Engineer: The site is made mostly of loops, with aromatic side chains beside histidines, carboxylates and exposed backbone. A binder has to cover the greasy parts without stranding the polar ones. The target is the UPF0173 metal-dependent hydrolase CTN_1413 from Thermotoga neapolitana.

Target sequence: MKITFLGHAAVLVEGKKNLIIDPFITGNPACPVKLEDLPKIDYILVTHGHGDHLGDAVEIAKKNDAIVISNYEICQYLGKKGVKTHAMHIGGSYLFDFGRVKMTPAVHGSGILDGENIIYGGNPGGFLITLEGKKIYHAGDTGLTKDMELLKEENVDVAFLPIGGNFVMDVEDAIRAVSMISPRKVVPMHYGTWEIIFADVELFKKKVEEMGVECVILEPGESLEL

The starting design, a 70-residue minibinder: MPDKDRPLSRRERARYREALLAIAADPRFSRRARRRLRRLARRFGGPGVTVRELFATERWMYRNGMIPDI

Backbone model:
Amino acid sequence: MKITFLGHAAVLVEGKKNLIIDPFITGNPACPVKLEDLPKIDYILVTHGHGDHLGDAVEIAKKNDAIVISNYEICQYLGKKGVKTHAMHIGGSYLFDFGRVKMTPAVHGSGILDGENIIYGGNPGGFLITLEGKKIYHAGDTGLTKDMELLKEENVDVAFLPIGGNFVMDVEDAIRAVSMISPRKVVPMHYGTWEIIFADVELFKKKVEEMGVECVILEPGESLEL
Amino acid sequence: MPDKDRPLSRRERARYREALLAIAADPRFSRRARRRLRRLARRFGGPGVTVRELFATERWMYRNGMIPDI
Repeated sequence: MKITFLGHAAVLVEGKKNLIIDPFITGNPACPVKLEDLPKIDYILVTHGHGDHLGDAVEIAKKNDAIVISNYEICQYLGKKGVKTHAMHIGGSYLFDFGRVKMTPAVHGSGILDGENIIYGGNPGGFLITLEGKKIYHAGDTGLTKDMELLKEENVDVAFLPIGGNFVMDVEDAIRAVSMISPRKVVPMHYGTWEIIFADVELFKKKVEEMGVECVILEPGESLEL
Repeated sequence: MPDKDRPLSRRERARYREALLAIAADPRFSRRARRRLRRLARRFGGPGVTVRELFATERWMYRNGMIPDI
């Protein structure tokens, strides 16, 4: 399977089914593609309700007849917009036709900005995806949490971790997260899209590789194979 | 820290111009805000835009709710 980083926190997974995680494409200054450049999307995974993650989920879902996987509250919101959904909660797990998805804990917010209102978007989360015998962890937006130690026993093949600071883990906390998770590979994300989330990604790479974890710095549009 | 006096590359300018235009097309924002975004997009289409100008643009957008809450 092929995993493409689309900038910020947007990740495309192409395999038996095509998944897109946190599809912030339109208005994302880091994203190198337009919506029309996306392949057919079967499932959309949304970690939380913030606009830089929920992104283009409605448009992608309607164009592709795709199913959105997210927490209950986000799925209710999207259902009112005519989107097909599969609701989960943090800690829940489900076997789809492509593989298993588990929603994992995150320490963040999830409010959905809709006009001038912030709508309750449930609890923020990450995703642990078991697909074609490989485990992909997308942390979503999170601070450092001891709950990440639960992932150590999962044998995570690739972890996408936010490192941009201010709203999410900074570099130092993300290094500690890698120690807790012990993935085969880590891909830093959610940094440098805007000034406020700037990070020294080379320091991150150096420190995690000193622990024996491969750090793959993907430029937007670049891919890795699992 | 980034060098704030560094000019943006042609590729960087094009990406930020397109991002500004995408936000300017969003009807959630006022006509005046969207017009300013289109002016900024034209500025980013020209040479000599620095990292300093980009950061000032981003801070204005952030204060006005135009960068998605993270």

Analyst: All structures and binding outcomes here are computed, not measured. The starting binder meets the target through helices 1 and 3 and the loops at both ends. Each trial is compared with the parent sequence, meaning the best design so far.

Engineer: Suppose E58Q goes into the binder. What happens to binding?

Analyst: It is predicted to improve. Glu58, in helix 3, rests against target Trp194 and hydrogen-bonds to the backbone of target Glu195. Gln58 keeps both contacts and also bonds to the backbone of target Thr193. The amide can donate hydrogen bonds and carries no negative charge near that glutamate, either of which might help. E58Q is carried forward.

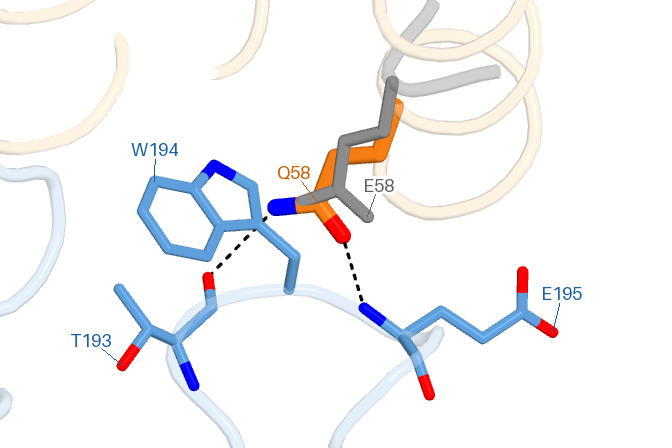
E58Q beside target Thr193, Trp194 and Glu195, with the old side chain gray, the new one orange and target residues blue. Each close-up shows one of several predicted models, with close polar atoms joined by dashes; the discussion ignores those that don't recur across predictions.

Engineer: Does P68Y tend to improve or spoil binding?

Analyst: It tends to spoil it in the predictions. Pro68, in the binder's tail, nestles among target Phe24, Gly51, Asp52 and Trp194. Tyrosine gives these up for target Leu113, perhaps because it cannot fit where the compact proline sits. Pro68 stays.

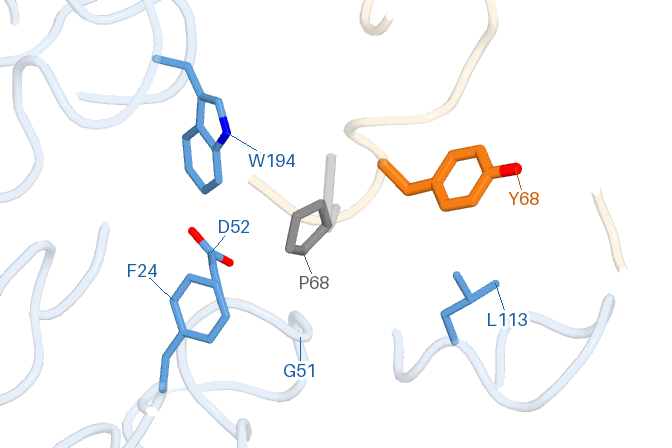
P68Y with target Phe24, Gly51, Asp52, Leu113 and Trp194.

Engineer: Does L37A/Y62F make the binder stick better?

Analyst: No, predicted binding is far worse, and the pair is dropped. In the parent sequence, Tyr62 of helix 3 lies against target Phe167 and Ile196, while Leu37 of helix 2 has no lasting contact. The variant cannot be placed reliably on the target. Trimming leucine might loosen the fold, or the tyrosine hydroxyl might matter, but neither change is isolated.

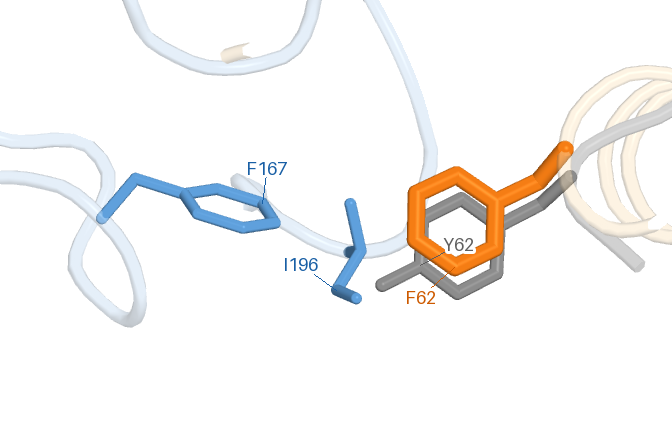
Y62F with target Phe167 and Ile196.

Engineer: True or false: relative to the parent sequence, E18W favors binding.

Analyst: False; modelled binding is about the same. Glu18, in helix 1, only grazes target Lys34, whereas tryptophan spreads over target Ile25, Thr26 and Lys34. The added contact brings no evident benefit, so Glu18 remains.

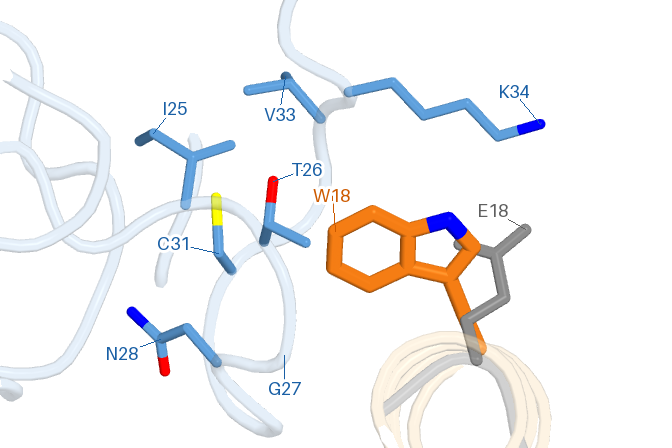
E18W near target Ile25, Thr26 and Lys34.

Engineer: Is Y16H/D69P worth pursuing?

Analyst: Yes, it is expected to bind better. His16, in helix 1, touches target Pro29 as tyrosine does. In the tail, Pro69 keeps the aspartate's contact with target His50, loses its hydrogen bond to the target Gly51 backbone and reaches target Leu113. Neighboring binder residues 68 and 70 shed some contacts. Proline may help by stiffening the tail, but the credit cannot be divided. Both changes join the parent sequence.

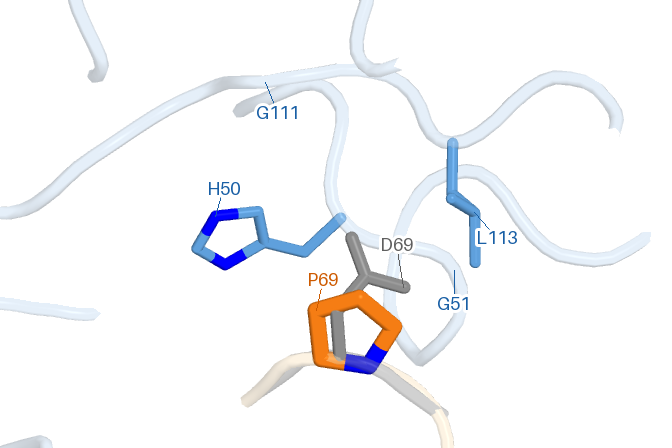
D69P with target His50, Gly51 and Leu113.

Engineer: Suppose P2L is introduced. What follows?

Analyst: Probably little change in predicted binding. Proline and leucine both lean on target Phe198 from the binder's N-terminal loop, one nonpolar contact standing in for another. Pro2 is retained.

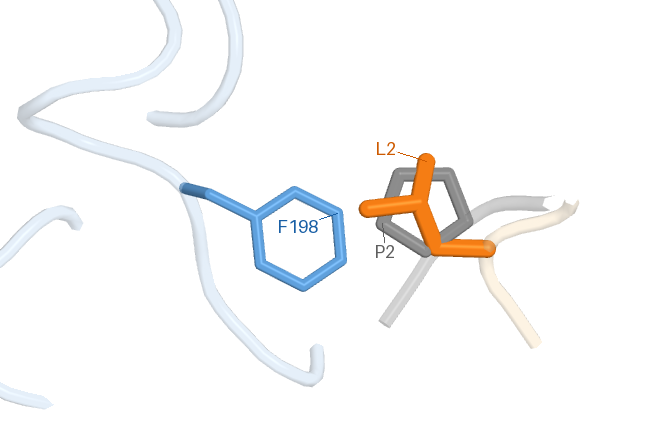
P2L beside target Phe198.

Engineer: Does P2M/H16V tend to help or hurt?

Analyst: It seems to do neither in the predictions. Met2 lets go of target Phe198, and Val16 only brushes target Pro29. Elsewhere, binder Lys4 gains a salt bridge to target Glu195, while binder Tyr62 loses target Phe167. Gains and losses may offset each other, and neither change is kept.

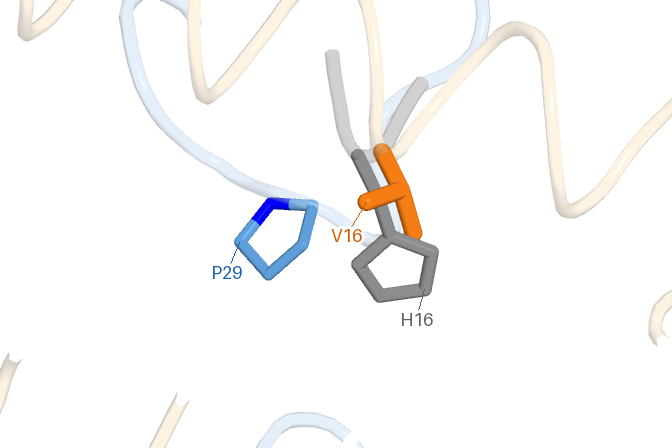
H16V beside target Pro29.

Engineer: Does P2Y make the binder hold more tightly?

Analyst: No, computed binding stays roughly where it is. Tyrosine takes over proline's contact with target Phe198, and pairing aromatic rings apparently offers no advantage at this end of the chain. The parent sequence stands.

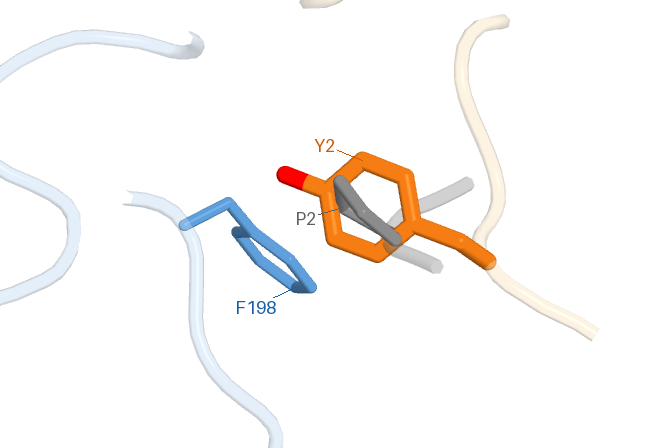
P2Y beside target Phe198.

Engineer: True or false: F55E favors binding.

Analyst: False; it is predicted to disfavor it. Phe55, in helix 3, lies against target Glu195. Glutamate still touches that residue but brings two negative charges together, so repulsion is a likely cause. Binder Pro2, His16 and Pro69 also lose contacts. Phe55 stays.

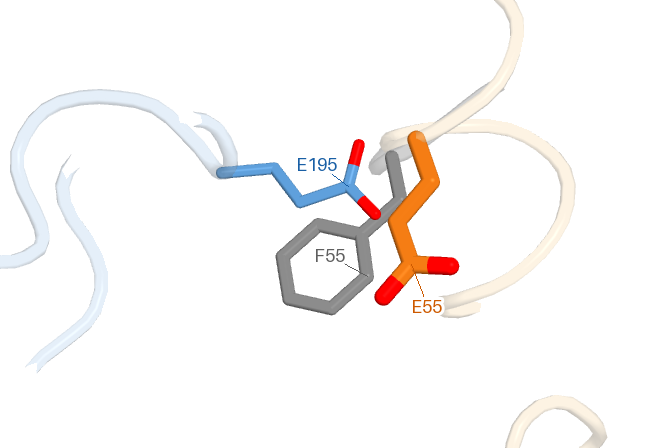
F55E beside target Glu195.

Engineer: Is Q58E/I70F worth pursuing?

Analyst: Not for binding, which is modelled as about unchanged. Glu58 makes the same contacts as Gln58 does in this parent sequence. At the binder's C-terminus, Ile70 touches target Phe167 and Trp194; phenylalanine keeps Phe167 and trades Trp194 for target His50, Gly51 and Asp52. Binder Pro68 and Pro69 lose contacts, so the ring may simply displace its neighbors. The pair is set aside.

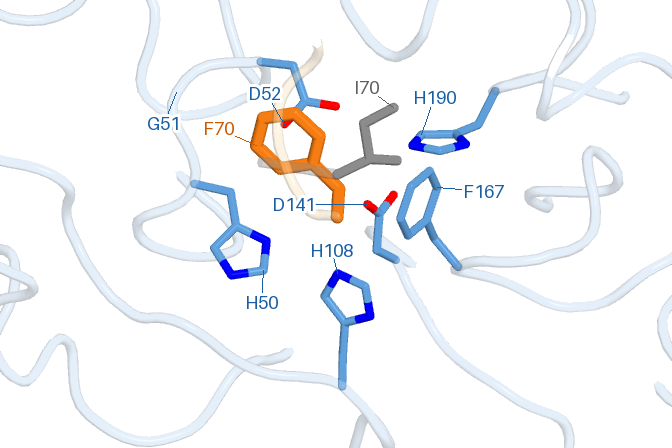
I70F among target His50, Gly51, Asp52 and Phe167.

Engineer: Suppose the binder takes P2S/I67L. What happens?

Analyst: Binding is expected to weaken, so neither is kept. Ser2 loses target Phe198, while Leu67, in the tail, meets target Trp194 as isoleucine does. Binder Pro68 and Pro69 lose target Gly51 and Leu113, respectively. The Met2 variant also loses Phe198 without an overall cost, which hints that side-chain shape at 67 matters, but this pair cannot establish that.

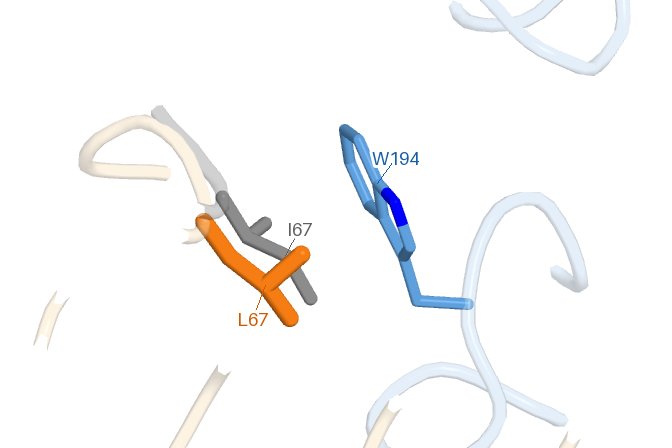
I67L beside target Trp194.

Engineer: Does A19L tend to improve or spoil binding?

Analyst: It spoils predicted binding badly. Ala19, in helix 1, sits against target Gly27 and Pro29. Leucine touches the same residues, but binder His16 loses target Pro29, and binder Pro68 loses target Gly51 and Asp52. There is plausibly room for little more than a methyl group, so extra bulk shifts the binder. Ala19 stays.

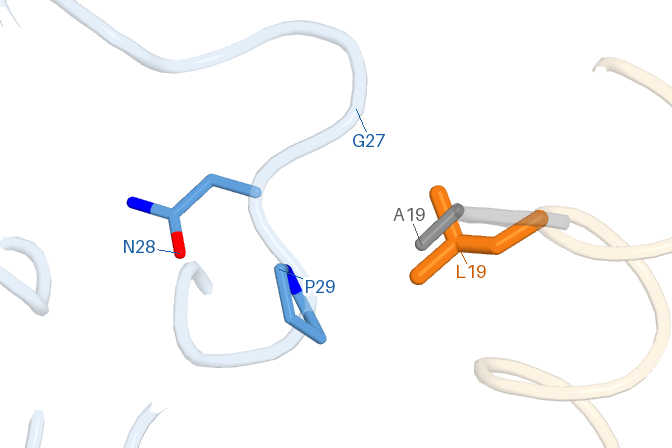
A19L with target Gly27, Asn28 and Pro29.

Engineer: Does I70M make the binder stick better?

Analyst: Yes, it improves computed binding. Methionine keeps isoleucine's contacts with target Phe167 and Trp194 and adds target Asp52, His190 and Ile197, while its backbone hydrogen-bonds to target His108. A flexible, unbranched chain may follow this pocket better than branched isoleucine or rigid phenylalanine, and it costs the neighboring prolines no contacts. I70M is carried forward.

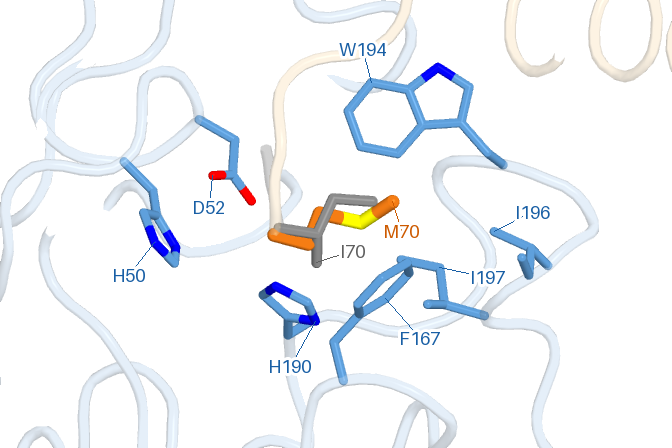
I70M among target Asp52, Phe167, His190, Trp194 and Ile197.

Engineer: True or false: R15M favors binding.

Analyst: False; predicted binding is essentially unaffected. Arg15, in helix 1, hydrogen-bonds to the target Pro29 backbone and lies along target Ala30, Cys31 and Pro32. Methionine covers that stretch without the bond, suggesting that nonpolar contact serves about as well. Arg15 remains.

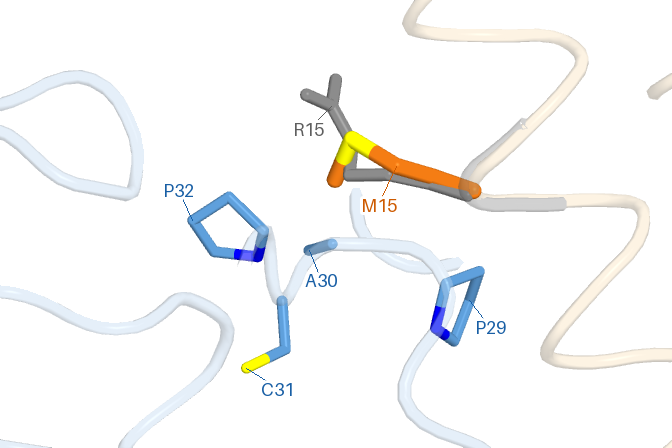
R15M along target Pro29, Ala30, Cys31 and Pro32.

Engineer: Is R32A/Q58E worth pursuing?

Analyst: Not for binding; the prediction hardly moves, and the parent sequence stands. Binder position 32, in helix 2, has no persistent target contact with either side chain. Glu58 preserves glutamine's contacts with target Trp194 and the Glu195 backbone. Glutamine's earlier advantage may depend on context, or be masked by the accompanying change in both reversions.

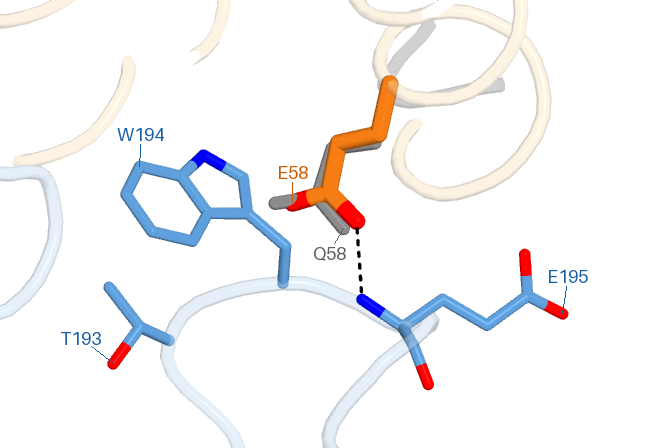
Q58E with target Thr193, Trp194 and Glu195.

Engineer: Suppose H16V is made alone. What happens to binding?

Analyst: Little change is predicted. Valine makes only glancing contact with target Pro29, where histidine sits closer, and binder Arg15 moves its hydrogen bond from the backbone of target Pro29 to that of target Pro220. A ring at binder position 16 seems dispensable, though His16 stays.

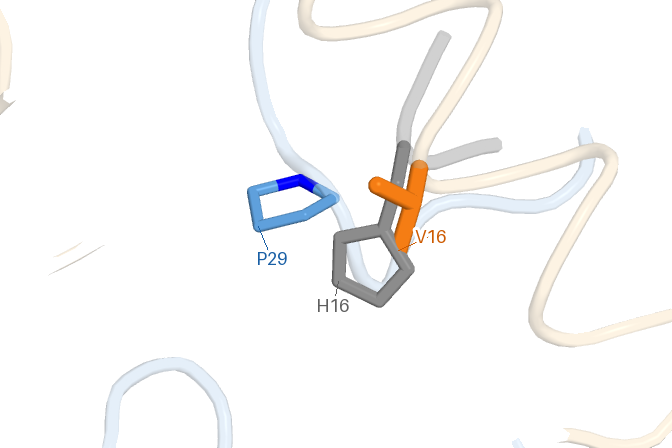
H16V next to target Pro29.

Engineer: Does A22R tend to strengthen or weaken binding?

Analyst: Neither, as modelled. Alanine and arginine both touch target Thr26 from helix 1, and arginine finds no salt bridge. This position seems to have more room than binder position 19, but the change is not kept.

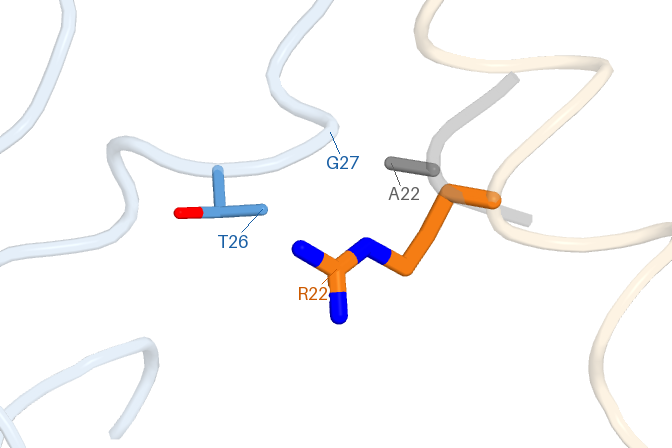
A22R with target Thr26 and Gly27.

Engineer: Which design comes out best overall?

Analyst: The one carrying Y16H/E58Q/D69P/I70M. It is predicted to bind far better than the starting design, with moderate confidence in the modelled interface.

Its sequence: MPDKDRPLSRRERARHREALLAIAADPRFSRRARRRLRRLARRFGGPGVTVRELFATQRWMYRNGMIPPM

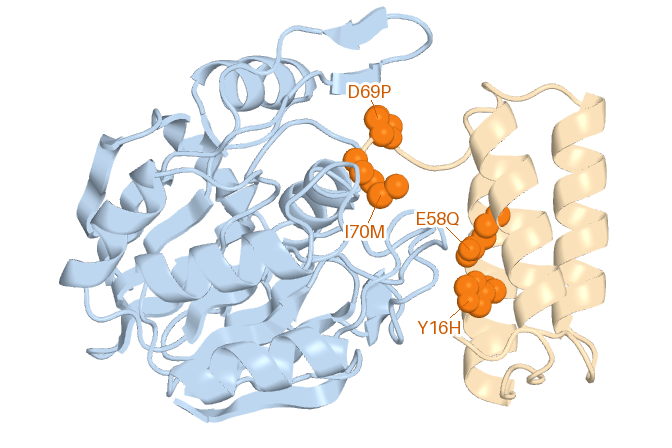
The whole final complex, with the target pale blue, the binder pale orange and side chains that differ from the start as orange spheres.

Engineer: What does this target want from a binder?

Analyst: The predictions favor close, largely nonpolar contact around target Phe167 and Trp194. The binder's tail supplies it with flexible Met70, compact Pro68 and Ile67, joined by aromatic Tyr62 from helix 3. Near target Glu195, they favor neutral or positive binder residues: Phe55 against it, Arg59 in a salt bridge and, less certainly, Gln58 bonding to its backbone. Facing target Gly27 and Pro29, they favor a small side chain at binder position 19. Binder His16 and Pro69 are supported only as a pair.

The changes to avoid, by these predictions, are bulk at 19, negative charge at 55 and tyrosine at 68, along with the pairs L37A/Y62F and P2S/I67L. Binder positions 2, 15, 16, 18 and 22 tolerate the single changes tried, but more contact there does not by itself bring better predicted binding.